# A nanobody on the helices of MIX23

The binder, a nanobody, covers a mostly helical surface of protein MIX23 from Neoptera, where a tryptophan lies among arginines, glutamates and leucines. All structures and binding outcomes here come from computer prediction, with nothing measured in an assay.

Target sequence: MIADMVKLKNNYENREAAIKRCITVSADRVRGLWEQREKNEDSNVLKALRKEQTKLRLLQAELNVEEVLRERTTKVYYERCRPFYKPPDLRV

Starting binder: QVKLEESGGGLVQAGGSLRLSCAASERISGAYTDAWFRQAPGAEREFVAVIEWIGGVTYYADSVKGRFTISRDNAKVTVYLQMNNLKREDTAVYFCAVTTDSLGGLSPSRYSYWGQGTQVTVSS

Predicted starting complex, target first:
Amino acid sequence: MIADMVKLKNNYENREAAIKRCITVSADRVRGLWEQREKNEDSNVLKALRKEQTKLRLLQAELNVEEVLRERTTKVYYERCRPFYKPPDLRV
Amino acid sequence: QVKLEESGGGLVQAGGSLRLSCAASERISGAYTDAWFRQAPGAEREFVAVIEWIGGVTYYADSVKGRFTISRDNAKVTVYLQMNNLKREDTAVYFCAVTTDSLGGLSPSRYSYWGQGTQVTVSS
Repeated sequence: MIADMVKLKNNYENREAAIKRCITVSADRVRGLWEQREKNEDSNVLKALRKEQTKLRLLQAELNVEEVLRERTTKVYYERCRPFYKPPDLRV
Repeated sequence: QVKLEESGGGLVQAGGSLRLSCAASERISGAYTDAWFRQAPGAEREFVAVIEWIGGVTYYADSVKGRFTISRDNAKVTVYLQMNNLKREDTAVYFCAVTTDSLGGLSPSRYSYWGQGTQVTVSS
């Protein structure tokens, strides 16, 4: 029961960390493209910027879904584990 | 129309901190950037910081990197500028701005909505 909750928590944290790393890389690319746009606003820079911002938005949406799923799973698991945890005083 | 109102400016000693806020009168949907600009007496308006609404990408002017932090509270439709380790050179009127350009930007010309500004004065 406790070991199952730790395993679930670790799996979610690993996926969230991977998504966050991808977001960091994409965000750095967007910053670089903003700098290029201020120097030279050509169509190739604008196209790359749109593409990278779309990727960043999809990654953020994926992270939001992961956070919601983790919170719901943890709540359900806690609620199902409640009946098995009783301080001695409360059994009476 | 969207209205922007800055607050949190004032007089502060060098090395001190201030937190500016920018409240929008209504929620803006879509892919916008929020930015802070500043204008010292006799100078042109200059870029300070920008945050992309959904993606959270931030960019700072070199003069403020490591000292200023832009953030956004989506629930309150509010943008913040945390200013730490303030210097006399930071004295200016600070403006918040919002663009309808879905790519965002670093230049004032890319911004459609402006607040009236809040004065920040850094004394030695």

Numbering runs sequentially along each chain, without antibody conventions. Each mutant is built on, and compared with, the working design: the best so far.

## CDR3 and the charged patch

Binder D101 forms a salt bridge with target R37. Does D101I tend to improve or spoil binding?

Prediction: It tends to spoil it. No reliable pose emerges, probably because isoleucine cannot pair with the arginine's charge.

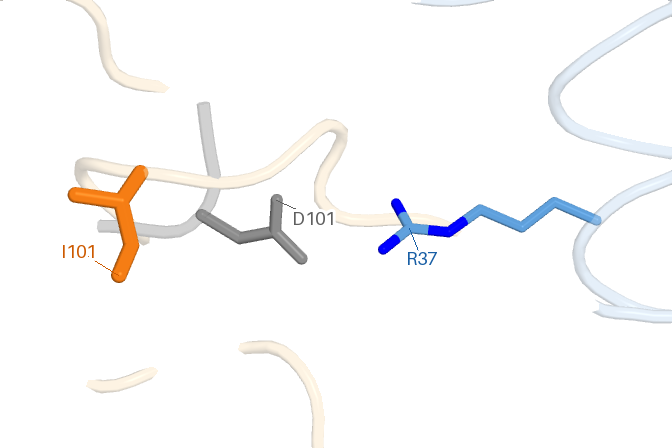
D101I by target R37, with old side chains gray, new ones orange and target residues blue. In every panel, a dashed line is a polar contact in that particular model; a bond that most other predictions lack is treated as absent in the text.

Binder R110 forms salt bridges with target E38 and E41 and lies against R37, despite their like charges. Does binding survive R110S intact?

Prediction: No, it weakens. The placement becomes uncertain; short, neutral serine presumably cannot hold the two glutamates.

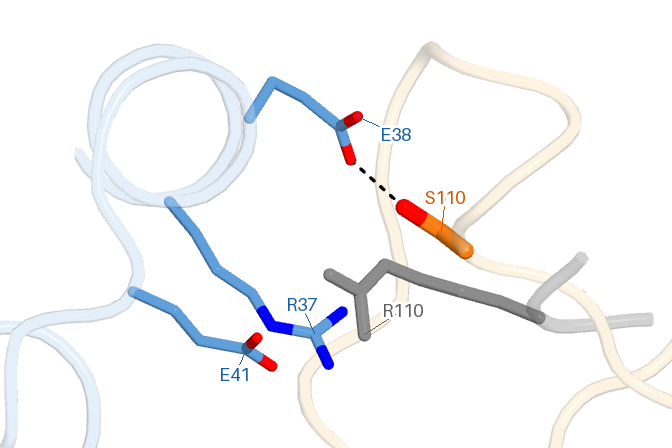
R110S by target R37, E38 and E41.

Binder L103 rests against target R37, L46, L49 and R50, and its backbone hydrogen-bonds to W34 and Q53. Binder G104 makes a backbone hydrogen bond to target R37. Does L103M+G104A improve, impair or maintain binding?

Prediction: Likely impairs. The model finds no dependable pose, and either substitution could be responsible.

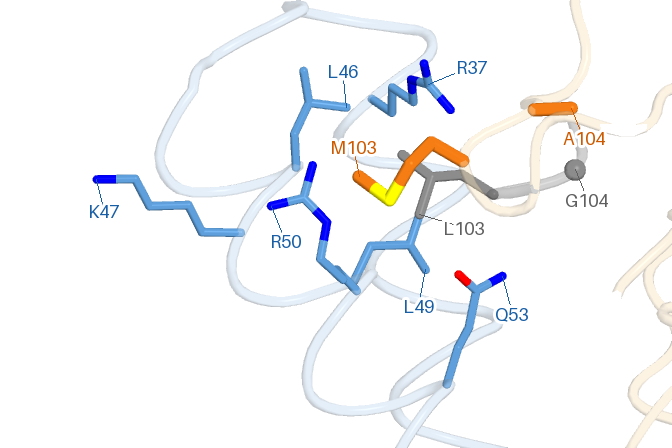
L103M+G104A among target R37, L46, L49, R50 and Q53.

Binder L106 touches target W34 and E38, with a backbone hydrogen bond to E38. Does L106R help or hurt binding?

Prediction: It tends to hurt, leaving the docking unresolved. Despite the nearby glutamate, this spot may prefer leucine's compact, nonpolar shape.

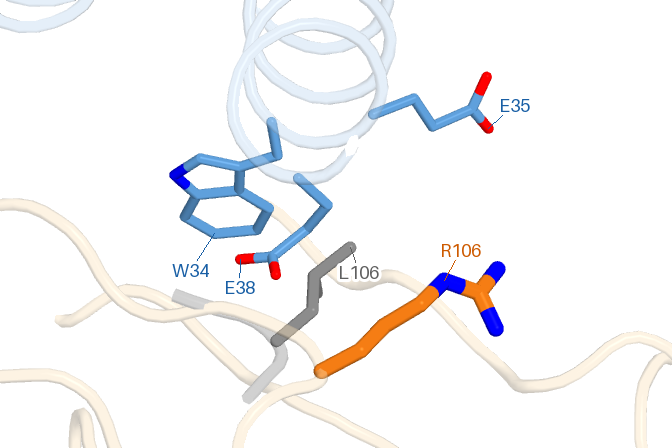
L106R by target W34, E35 and E38.

Binder G104 meets target R37 through its backbone. Does binding hold up under G104P?

Prediction: No, it weakens, with no trustworthy pose. The loop may need glycine's flexibility, which proline's ring removes.

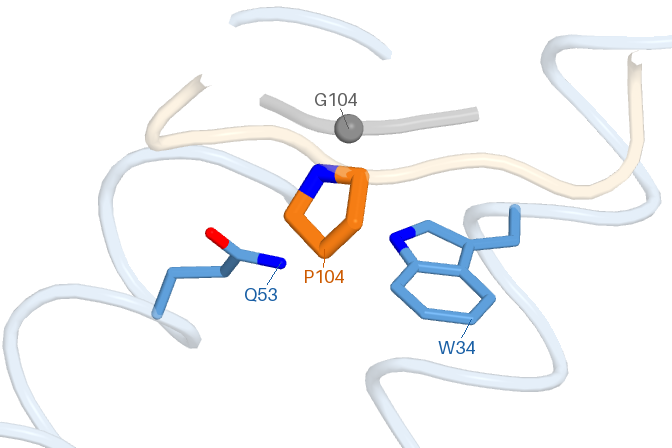
G104P by target W34 and Q53.

## CDR1, CDR2 and the tryptophan

Binder T33 has no steady contact, while L103 lies against target R37, L46, L49 and R50. What is your estimate for T33S+L103P?

Prediction: Likely impairs binding. The pose is again uncertain. Proline could distort the hydrogen-bonding backbone, although its effect is not isolated.

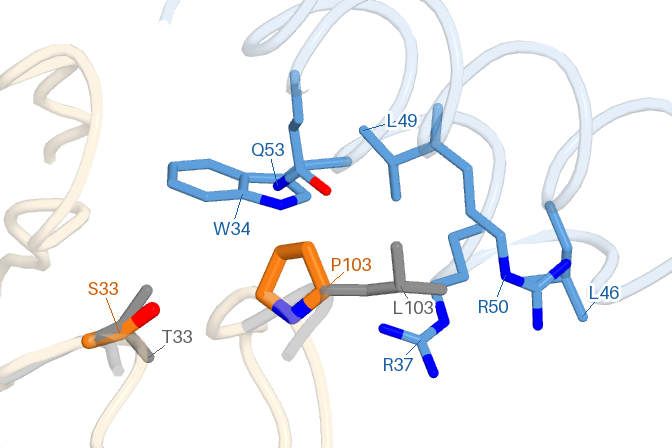
T33S+L103P with target W34, R37, L46, L49, R50 and Q53.

Binder T33 makes no lasting contact with the target. Does T33L alone tend to improve or spoil binding?

Prediction: It improves it greatly, and this becomes the working design. L33 packs against target W34, binder Y32 gains a hydrogen bond to target Q53, and binder Y60 gains a backbone hydrogen bond to target R31. Covering the tryptophan's ring may help seat the neighboring loops.

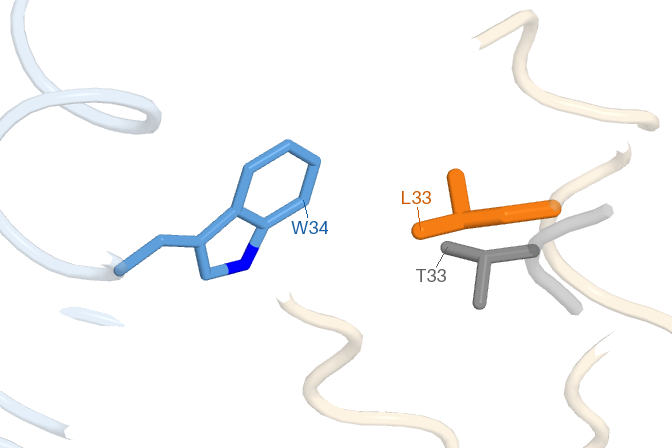
T33L by target W34.

Binder G55 only grazes target Q60. Does binding survive G55A intact?

Prediction: No, it weakens, so glycine stays. A55 presses against target Q60, and binder I54 and V57 gain packing on target R57 and A27, but binder Y60 loses its bond to target R31. In this pose, the methyl may nudge CDR2 unfavorably.

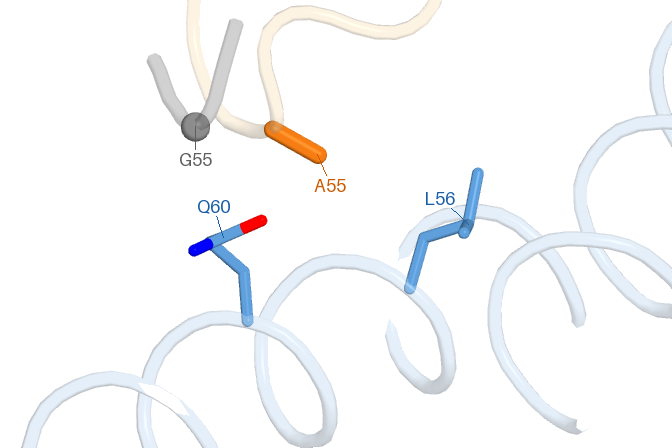
G55A by target L56 and Q60.

Binder L33 sits against target W34. Binder E52, salt-bridged to target R57 at the start, now just brushes L56. Does L33A+E52S improve, impair or maintain binding?

Prediction: Likely improves, and both substitutions enter the working design. A33 has no steady contact and S52 only grazes target W34, but the pose shifts. Binder Y32 now packs on target W34 and Q53, and binder I54 on target L56, while V57, Y59 and Y60 of the binder each lose a contact. The smaller pair may let tyrosine take over covering the tryptophan; neither can be credited alone.

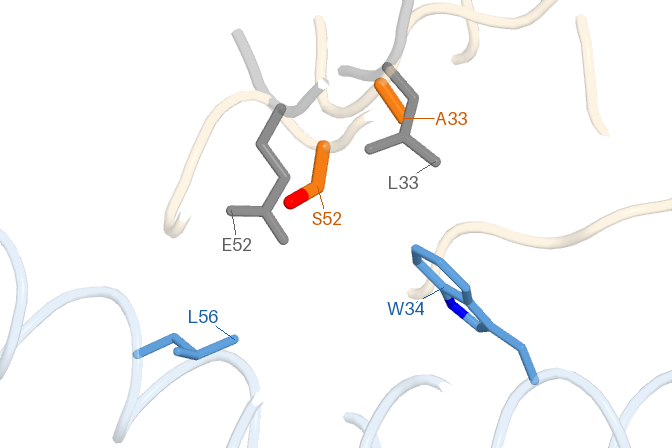
L33A+E52S by target W34 and L56.

Binder I54 lies against target L56 and R57. Is I54R likely to help or hurt binding?

Prediction: It hurts badly. R54 loses target L56 and brings its positive charge close to R57. The pose shifts, and binder Y32 loses its packing on target W34 and Q53. Charge repulsion is a plausible cause.

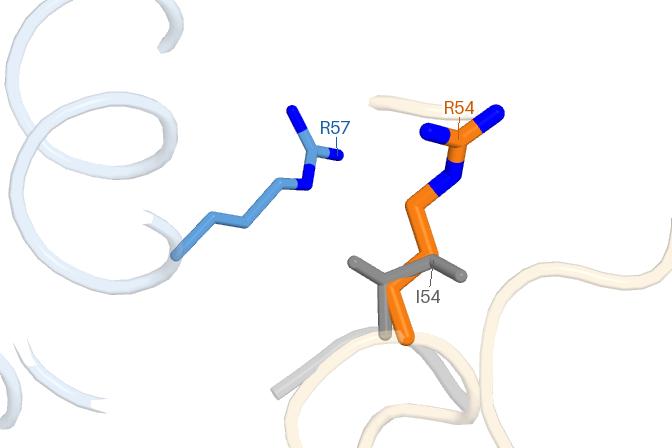
I54R by target R57.

## The tips of CDR3 and CDR2

Binder D101 pairs with target R37, and binder S102 makes a backbone hydrogen bond to target Q53. Does binding withstand D101N+S102R?

Prediction: No, it weakens sharply, and no convincing pose remains. Removing a negative charge and adding a positive one near target R37 probably both cost something, though they are not separated here.

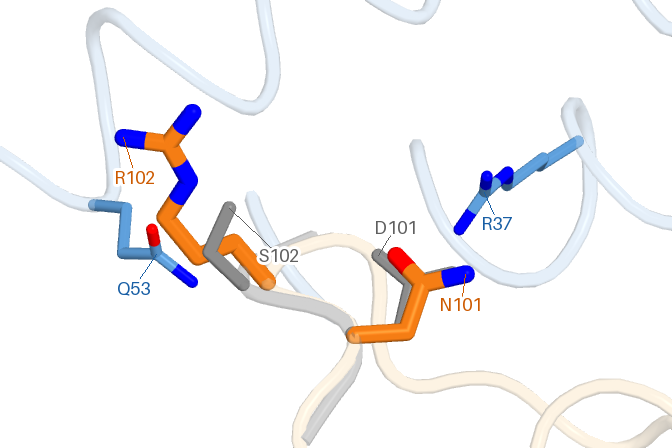
D101N+S102R by target R37 and Q53.

Binder T58 and L103 make backbone hydrogen bonds to target R31 and W34 respectively, and L103 also contacts R37, L46, L49 and R50. How would you expect T58Q+L103G to affect binding?

Prediction: Likely maintains it, and the working design is unchanged. Both backbone bonds persist. The leucine's packing disappears, while binder S102 gains a hydrogen bond to target R50, perhaps compensating. The backbone may matter more than the side chain at these positions.

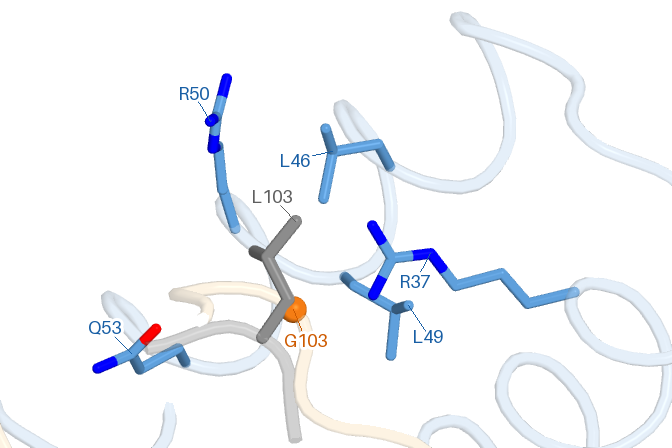
L103G among target R37, L46, L49, R50 and Q53.

Binder G55 now lightly touches target I23, L56 and Q60. In this setting, does G55A tend to improve or spoil binding?

Prediction: It tends to improve it, and joins the working design. A55 keeps the same light contacts. The backbone bond to target Q53 passes from binder S102 to L103, and binder V57 leaves target V30. These contacts do not clearly explain the reversal, though the shifted pose may accommodate the methyl better.

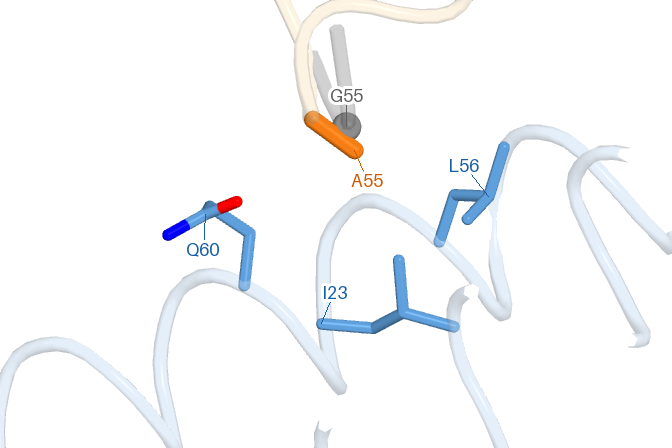
G55A by target I23, L56 and Q60.

## Around the tryptophan and the glutamates

Binder L106 touches target W34 and E38, and binder R110 bridges to target E38 and E41. Does binding survive L106F+R110F intact?

Prediction: No, it weakens greatly. F106 keeps the leucine's contacts and adds target E35, but F110 only rests on target R37. The lost salt bridges are the likelier cause, in line with R110S.

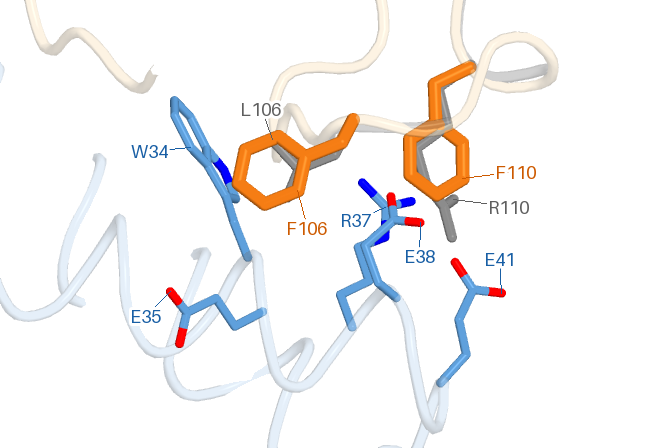
L106F+R110F by target W34, E35, R37, E38 and E41.

Binder Y59 lies against target R31, W34 and E35, hydrogen-bonding to E35; binder L106 contacts target W34 and E38. Does Y59F+L106T improve, impair or maintain binding?

Prediction: Likely impairs it severely. F59, lacking the hydroxyl, trades target E35 for A27 and V30, and T106 keeps only target W34. Releasing both glutamates probably contributes, as may binder V57 leaving target R31 and W34.

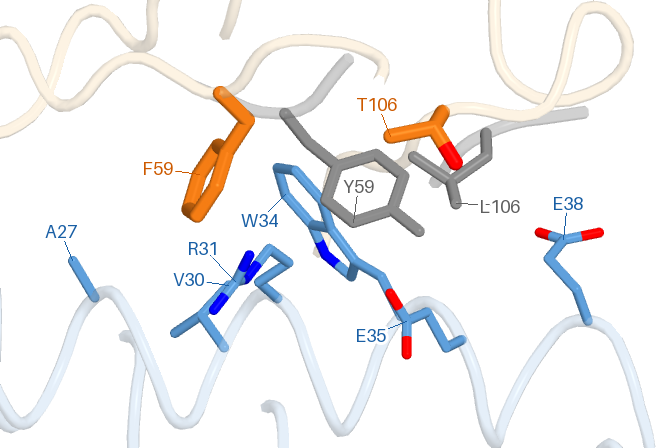
Y59F+L106T by target A27, V30, R31, W34, E35 and E38.

Binder S52 skims target W34, while binder L106 holds target W34 and E38. Does S52N+L106W help or hurt binding?

Prediction: It hurts considerably. N52 has no steady contact, and W106 lies on target R31, W34 and E35, giving up E38. Binder T58 loses its bond to target R31, which binder K65 now approaches with a like charge. The added bulk of either substitution may displace CDR2.

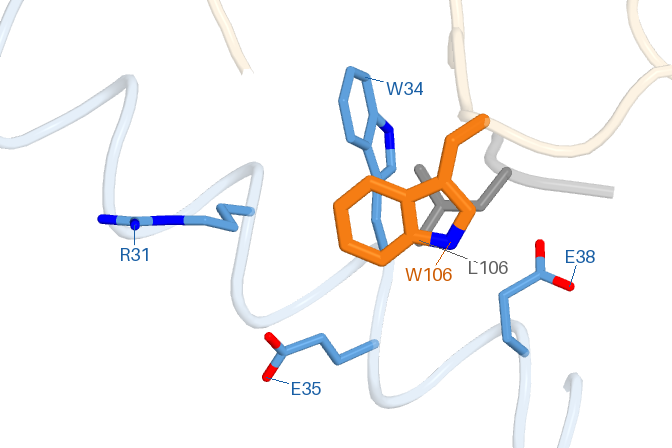
L106W by target R31, W34, E35 and E38.

Binder T58 and G104 make backbone hydrogen bonds to target R31 and R37 respectively. Does binding hold up under T58E+G104Y?

Prediction: No, it falls steeply. Y104 keeps its bond and packs on target W34, but E58 loses steady contact. The pose shifts, parting binder Y32 from target Q53 and binder V50 from target W34. The new ring may crowd the tryptophan, though E58 could share the blame.

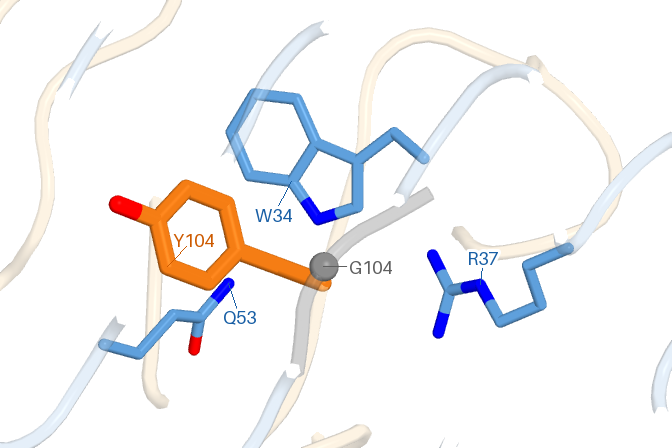
G104Y by target W34, R37 and Q53.

## What this surface asks of a binder

The best design overall carries T33A+E52S+G55A. It is predicted to bind far better than the start, with moderate confidence in the modelled interface.

Final binder: QVKLEESGGGLVQAGGSLRLSCAASERISGAYADAWFRQAPGAEREFVAVISWIAGVTYYADSVKGRFTISRDNAKVTVYLQMNNLKREDTAVYFCAVTTDSLGGLSPSRYSYWGQGTQVTVSS

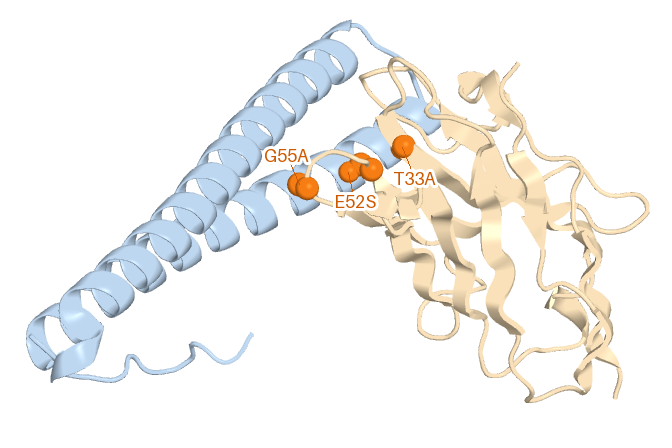
The final complex, target pale blue and binder pale orange, with side chains that differ from the start as orange spheres.

The predictions favor surrounding target W34 with aromatic and aliphatic side chains: binder Y32, V50, V57, Y59 and L106. The two tyrosines also hydrogen-bond to target Q53 and E35. They favor complementary charges, with binder D101 facing target R37 and binder R110 facing target E38 and E41, and a nonpolar binder I54 against target L56 and R57.

Binder positions 58, 103 and 104 supply backbone hydrogen bonds. Glycine is favored at 104, whereas the leucine at 103 appears dispensable, at least alongside T58Q. Small residues at binder positions 33 and 52 work as a pair, and alanine at 55 is favored only once they are in place.

The predictions argue against removing the charges of binder D101 and R110, adding positive charge beside target arginines, putting proline in the CDR3 tip, or replacing binder L106, although most of its replacements come paired with another substitution.